# A minibinder against a DUF29 family protein

The target was a DUF29 family protein from Cytophagia.

Target sequence: MEELEALRKMIKDHDYSAALTLIDEMGEMGQKAIRNQIYSLIKVLLLHLMKQQAEERTTRSWDLSIANAIDQINATNARNNARSRYIAEDELSELIEKAYAIALKNASAEAFGGALSEKEFAKHLDPTRVKKEALDLILNYES

Starting binder sequence: MITKKEAYRFYASEDVTEEEREEYYKLNIKPRQKALKSGSKEDLKEYKKSTKKFLKLARERIKELRAQ

In silico complex, binder last:
């Protein structure tokens, strides 16, 4: 990895200011990758919660998708010993807010056999409830 | 003893009957949705109570399957 070789050289050259900057940049890249991965999983989670709420039922397929999504979100967000998290609750809430519109569009194409427009489908949902449900499931998964 | 993780994964499995899935919806999914919509003390209390019952039922069913 070129960044690690550059970091090694900076340490050997006693350029500690450059080394600290590179460490910060590598940390930011890792955080961004984790955030993007969790964001994709949040879209899947929201889609299936929307279907449960709108159709007032559940299926094995939806239960599996939800369980897998929250498991993968928590696994991706766990640090070394799973005691700390890469992204905190407030950032998870922000990702949920950001993902809502895309999830709504995708869910509307699937729910009720695709019979409703996005606008009609949205009338079956309480956005605040869907977002709170997603956050609750992510945060309380292991309790 | 059983975590929510274990319960959610159980209800995603093929071991769950249609009747048990309906019960999962009634005891966990529906009360959760209601409590998060209203935010009322009564709905939150009912959600907590239903969750305890949900986890107990899941634990007992998993125990039965492991004993087979």
């Amino acid at each position: 990895m070129e960044e690690l070789e550059a970091l090694r050289k900076m340490i050997k050259d006693h350029d500690y200011s450059a080394a600290l900057t590179l460490i910060d940049e590598m940390g930011e890249m890792g955080q961004k990758a984790i955030r993007n991965q969790i964001y994709s999983l949040i879209k899947v989670l929201l889609l299936h919660l929307m279907k449960q709420q709108a159709e007032e039922r559940t299926t094995r397929s939806w239960d599996l998708s939800i369980a897998n999504a929250i498991d993968q979100i928590n696994a991706t967000n766990a640090r070394n010993n799973a005691r700390s998290r890469y992204i905190a609750e407030d950032e998870l809430s922000e990702l949920i807010e950001k993902a809502y519109a895309i999830a709504l569009k995708n869910a509307s194409a699937e729910a009720f056999g695709g019979a409703l427009s996005e606008k009609e489908f949205a009338k079956h949902l309480d956005p605040t409830r869907v977002k709170k449900e997603a956050l609750d499931l992510i945060l309380n998964y292991e309790s | 003893m059983i975590t929510k993780k274990e319960a959610y994964r159980f209800y995603a499995s093929e071991d769950v009957t249609e009747e048990e899935r309906e019960e999962y919806y009634k005891l966990n999914i529906k009360p959760r949705q209601k409590a998060l919509k209203s935010g009322s003390k009564e709905d939150l209390k009912e959600y907590k109570k239903s969750t305890k019952k949900f986890l107990k039922l899941a634990r007992e069913r998993i125990k039965e399957l492991r004993a087979q």

Every structure and binding verdict here came from computation, not experiment.

## Contacts around target D71 and D63

The first step, K5R/S13D/R21K, was predicted to be strongly destabilizing for binding. The variant could not be placed reliably on the target. In the starting design, binder K5 formed a salt bridge with target D71, while binder R21 bridged to target D63 and lay along T58, T59 and R60. Both swaps kept the charge but changed its geometry, and S13D added an acid near target R60. Their effects could not be separated.

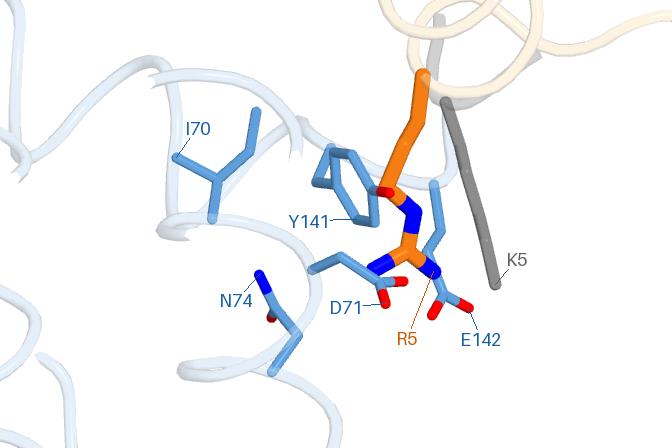
K5R near target D71 and Y141, overlaid on the earlier pose, with the old side chain gray, the new one orange and target residues blue. In every panel, a dashed line is a polar contact in that particular model; the description keeps to bonds found in a majority of the models.

With Y11F/A12E/Y47K, the binder was predicted to hold the target far less firmly, and its pose became uncertain. Binder A12 had nestled against target D63 and L64, where a glutamate would probably meet repulsion. Y47K removed the tyrosine that hydrogen-bonded to target D136, while binder Y11 had only grazed target D63.

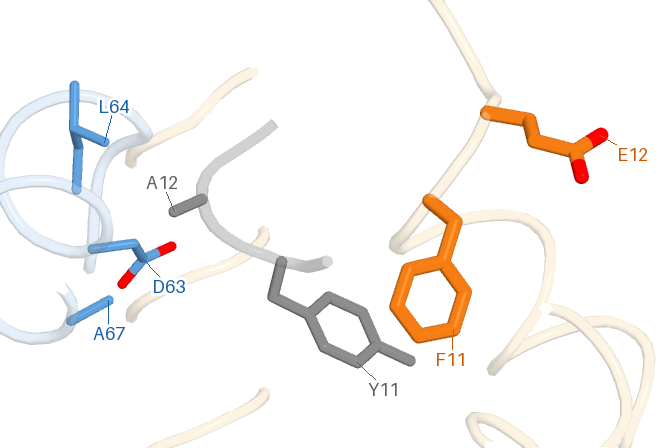
A12E and Y11F near target D63, L64 and A67, overlaid on the earlier pose.

Given K4Y/K5R/R21K/L36A, the complex was expected to be much less stable. No dependable binding mode emerged. Besides repeating the swaps at positions 5 and 21, this step replaced binder K4, which touched target S143, and shortened binder L36, which had covered target K132 and E133.

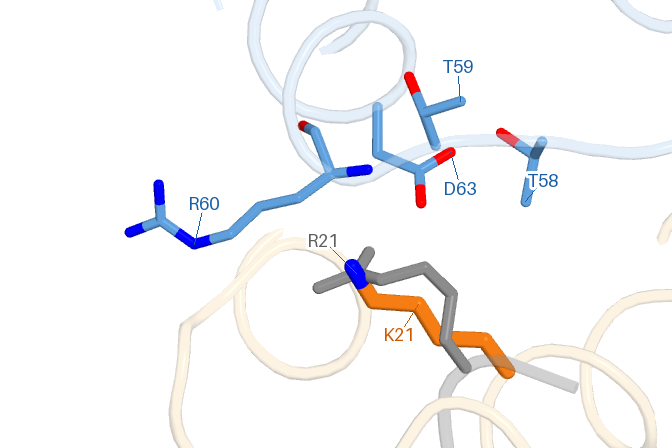
R21K beside target T58, T59, R60 and D63.

In predicted binding, the K5E/E14K/R21L/I29M variant was severely impaired. Its placement was unresolved. K5E put an acid where the partner was target D71, and leucine at 21 could not form a salt bridge with target D63. The step also reversed the charge of binder E14, paired with target R60, and altered binder I29, which rested against target Q52 and T58.

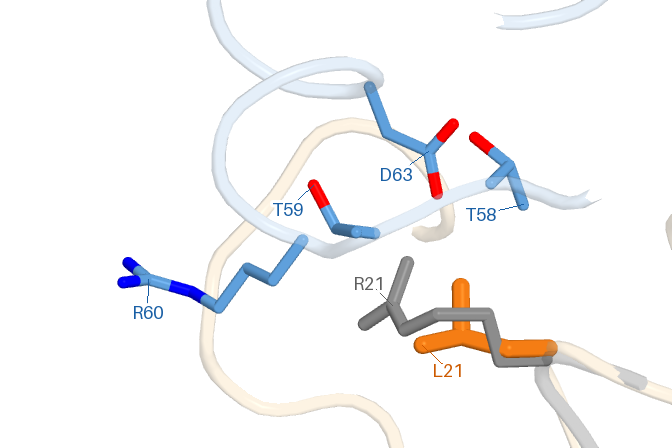
R21L near target T58, T59, R60 and D63, overlaid on the earlier pose.

## Helix 2 and its neighbors

The computed verdict on E14S/V16T/E22Q/Q33R was strongly destabilizing. The binder had no well-defined position. E14S gave up the salt bridge to target R60, and Q33R put a positive charge where glutamine had leaned on target R129, a possible source of repulsion. Binder V16 and E22 had made no lasting target contact.

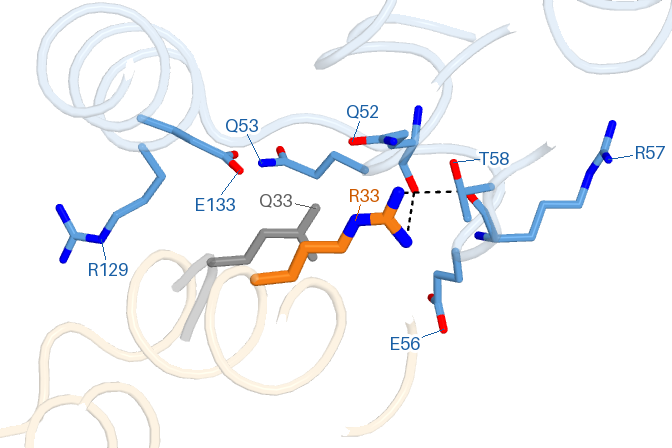
Q33R among target Q52, Q53, R129 and E133.

With A12L/Y25F/L36F, the modelled binder held the target less firmly. It did keep a defined pose. Binder L12 retained alanine's contacts with target R60, D63 and L64, and binder F36 extended leucine's reach to target D136. Binder Y25 had hydrogen-bonded to the backbone of target E56, but phenylalanine, lacking the hydroxyl, lost that bond and lay against target T58 instead. This may have contributed, as may the loss of backbone hydrogen bonds from binder K4 and K5 to target S143 and Y141.

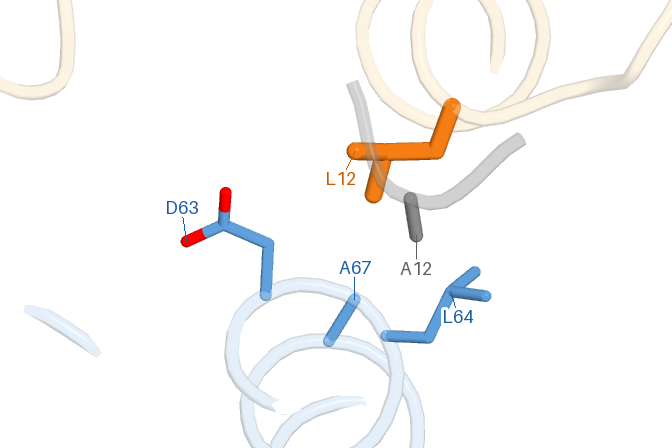
A12L beside target D63, L64 and A67.

Once the binder acquired K5L/R32E, the predicted complex was far less stable. No trustworthy pose remained. Binder R32 had lain against target L137 and formed a salt bridge with E133, so glutamate would set acid against acid. K5L also removed the charge that paired with target D71.

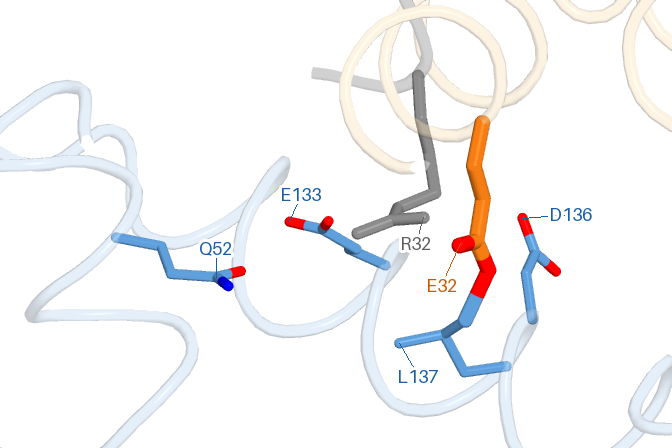
R32E near target Q52, E133, D136 and L137.

For Y8I/Q33E, predicted binding was badly impaired. The variant found no clear seat on the target. Binder Y8 had spread over target I70, L137 and Y141, a largely nonpolar patch that isoleucine might cover less well. An acid at binder position 33 could in principle pair with target R129, but target E133 was also near.

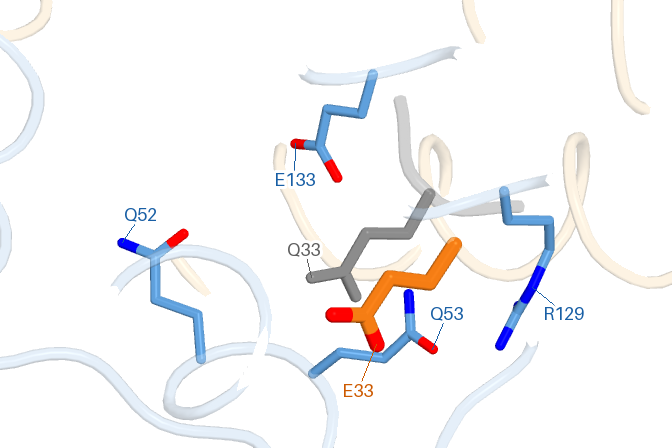
Q33E near target Q52, Q53, R129 and E133.

The E22Q/A35S step was computed to be strongly destabilizing. Neither original residue had a persistent target contact, and afterwards binder Q22 merely brushed target R57 and T58. Elsewhere, hydrogen bonds from binder A12 to target R60 and from binder Y47 to target D136 disappeared, while binder K5 gained a salt bridge to target E142. The contacts did not readily explain so large a loss, and the starting design remained the current lead.

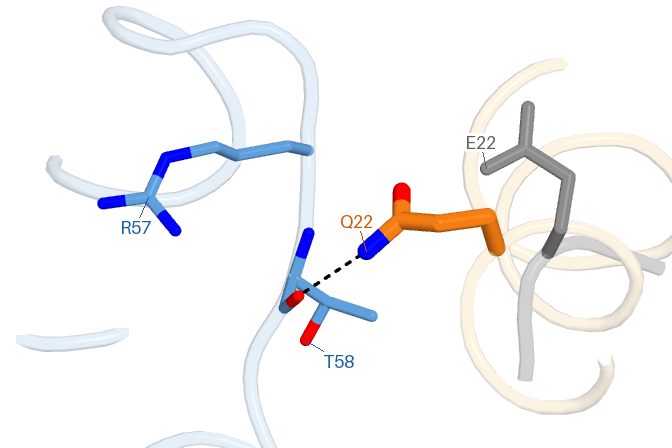
E22Q beside target R57 and T58.

## Target R60 and the helix bearing K132

With E14K/R66K, the binder was predicted to hold the target more firmly. The contacts did not explain the gain. Binder K14 still lay against target R60, but a salt bridge had become a pairing of like charges, and binder position 66 had no sustained target contact before or after. The original bridge was apparently dispensable. Both swaps were carried into the current lead.

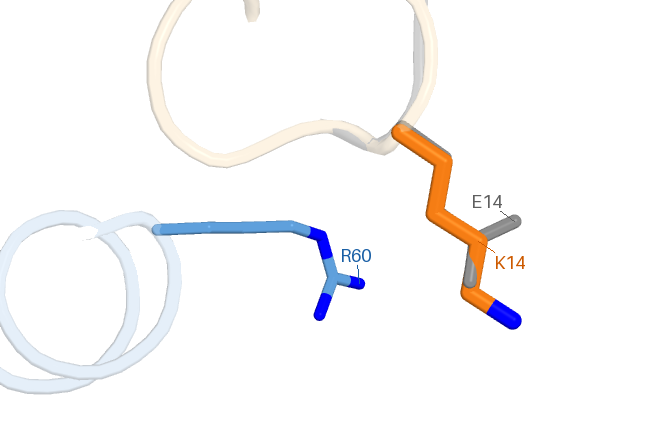
E14K beside target R60.

Adding K4R/A12R/K14R/L36Q gave a complex expected to be much less stable. Its arrangement could not be established. Arginine at 12 may have crowded the site against target D63 and L64, and arginine at 14 kept a positive charge beside target R60. L36Q made the contact with target K132 and E133 more polar, while binder K4 had been bonding to target S143 through its backbone.

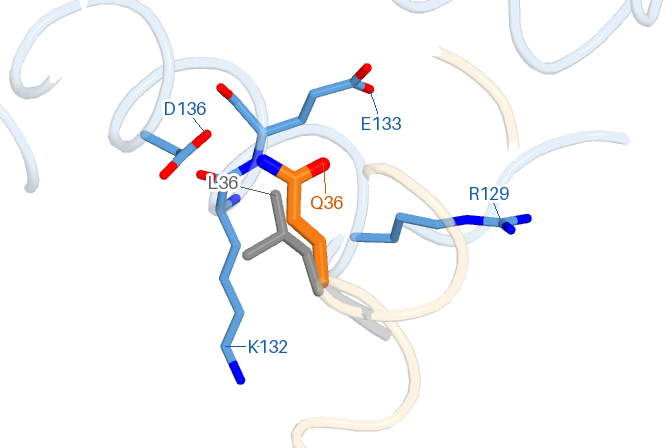
L36Q near target R129, K132, E133 and D136, overlaid on the earlier pose.

In predicted binding, the Y11R/L36F/K45E/T51E variant was improved. Binder R11 settled against target D63, which tyrosine had only skimmed. Binder F36 added target R129 and D136 to leucine's contacts, plausibly because a broad ring could cover the carbon stems of these charged side chains. Binder Y25 gained a hydrogen bond to the backbone of target R57, although binder Y8 lost touch with target Y141. Binder positions 45 and 51 made no regular target contact.

All four swaps entered the current lead. None could be credited alone, and L36F had earlier been part of a variant predicted to bind more weakly.

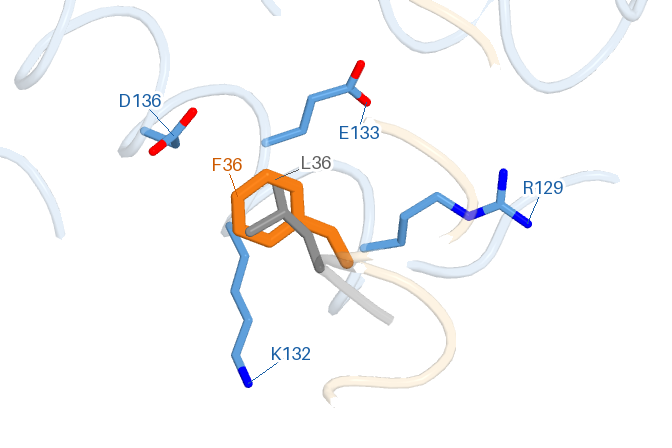
L36F against target R129, K132, E133 and D136.

The prediction for K37P/Y47F was strongly destabilizing. Proline removed a like-charge pairing with target R129, touched target D126, T128 and R129, and made a backbone hydrogen bond to target K132. However, binder F47 lost tyrosine's hydrogen bond to target D136, and binder Y25 lost its bond to target R57. Those losses, or strain from proline in helix 2, may have outweighed the new contacts.

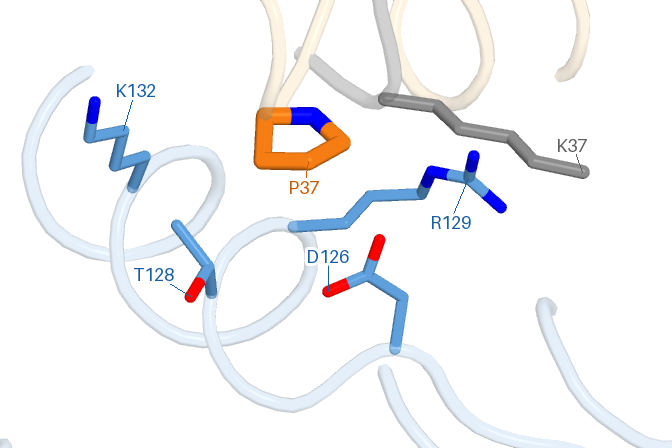
K37P near target D126, T128, R129 and K132.

## The target's E56–T59 loop and surrounding helices

With A12L/Y25A, the binder was computed to hold the target far less firmly. It no longer docked convincingly. Binder Y25 had covered target E56, R57 and T58 and hydrogen-bonded to the loop's backbone, whereas alanine offered neither ring nor hydroxyl. A12L had kept a pose alongside Y25F, so losing the ring was a plausible cause, though the background also differed.

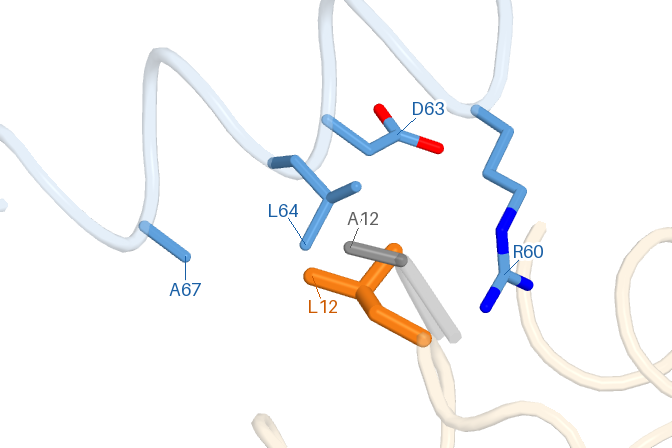
A12L near target R60, D63, L64 and A67.

After R11K/K14I/R32E/F36L, the complex was expected to be much less stable. The pose was indeterminate. R32E again replaced the partner of target E133 with an acid, and F36L returned to the side chain that had covered less of the same target helix. The other swaps altered the residues lying against target D63 and R60.

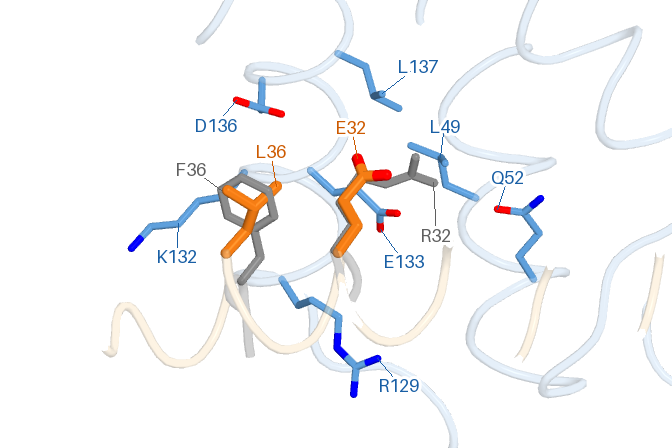
F36L and R32E near target K132, E133, D136 and L137, overlaid on the earlier pose.

Predicted binding of the R21Y/Q33Y/F36N variant was severely impaired. No credible placement was found. Tyrosine at 21 lacked the charge to pair with target D63, and asparagine at 36 was much smaller than the ring it replaced. Q33Y added bulk where glutamine had only lightly met target Q52, Q53, R129 and E133.

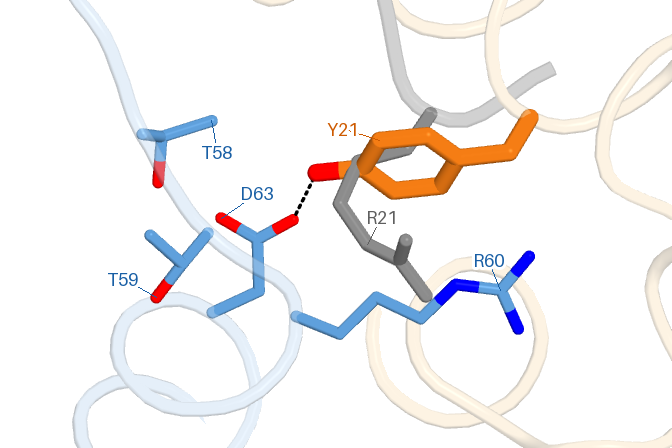
R21Y beside target T58, T59, R60 and D63.

## The binder's framework and helix 1

The S38T/F54W/R59E step was predicted to be stabilizing for binding. None of these binder positions had an enduring target contact before or after, but binder Y8 regained its contact with target Y141. The swaps may have adjusted how the binder's helices sat together, though the contacts could not establish that. All three joined the current lead.

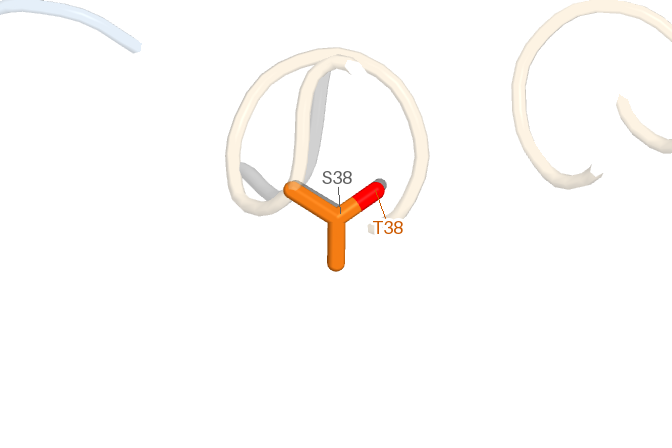
S38T, with no target residue close enough to be drawn.

With K5Y/R21A, the modelled binder held the target far less firmly. Its position was again unresolved. The swaps removed the positive charges that paired with target D71 and D63, and alanine was too short to lie along target T58, T59 and R60 as arginine had.

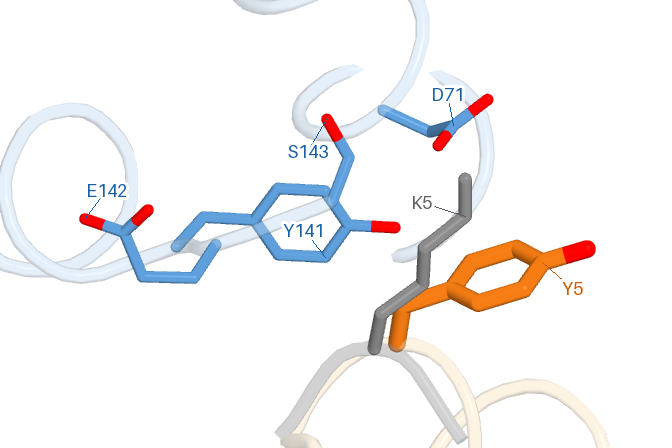
K5Y near target D71, Y141, E142 and S143, overlaid on the earlier pose.

Given A12L/Q33F, the predicted complex was much less stable. No reliable pose emerged. Both swaps added bulk, one against target D63 and L64 and the other against target R129. Crowding was possible, although leucine at 12 had been accommodated in one earlier pose.

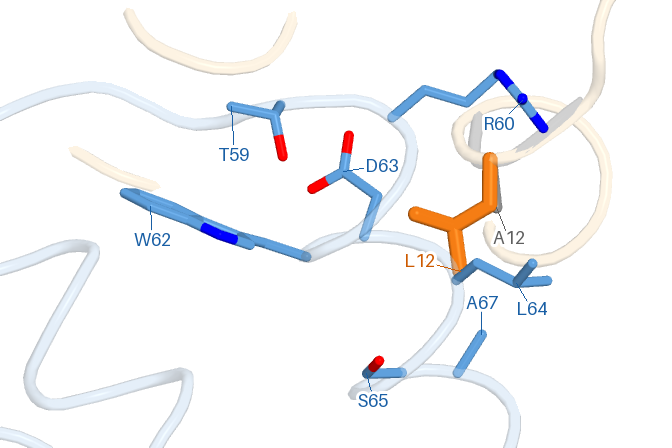
A12L near target R60, D63, L64 and A67, overlaid on the earlier pose.

## What the target asked of a binder

The best design carried Y11R/E14K/L36F/S38T/K45E/T51E/F54W/R59E/R66K. It had a confidently modelled interface and was predicted to bind far better than the start.

Final binder sequence: MITKKEAYRFRASKDVTEEEREEYYKLNIKPRQKAFKTGSKEDLEEYKKSEKKWLKLAEERIKELKAQ

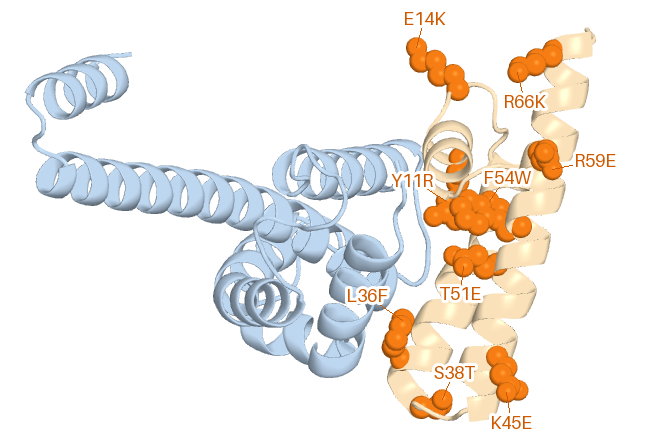
The whole final complex, with the target pale blue, the binder pale orange and the side chains that differ from the start as orange spheres.

Because swaps always came in groups, preferences at single positions remained inferences. The predictions favored positive side chains facing the target's acids: binder K5 at D71, R21 at D63, R32 at E133 and, in the final model, K48 at D136. Every variant that replaced K5, R21 or R32 lost its defined pose, even when the charge was conserved.

They also favored aromatic residues, with binder Y8 against target L137 and Y141 and binder F36 across target R129, K132, E133 and D136. Tyrosine suited binder positions 25 and 47, where a hydroxyl could bond to the backbone of the target's loop or to target D136. The best design kept a small alanine at 12, isoleucine at 29 against target Q52 and T58, and glutamine at 33 against target R129. Position 14 did not need an acid opposite target R60.

The predictions argued against acids at binder positions 5 and 32, larger residues at 12, charged or aromatic residues at 33, and small or polar residues at 36. They favored keeping the salt bridges to the target's acids and the tyrosine contacts intact while varying the positions around them.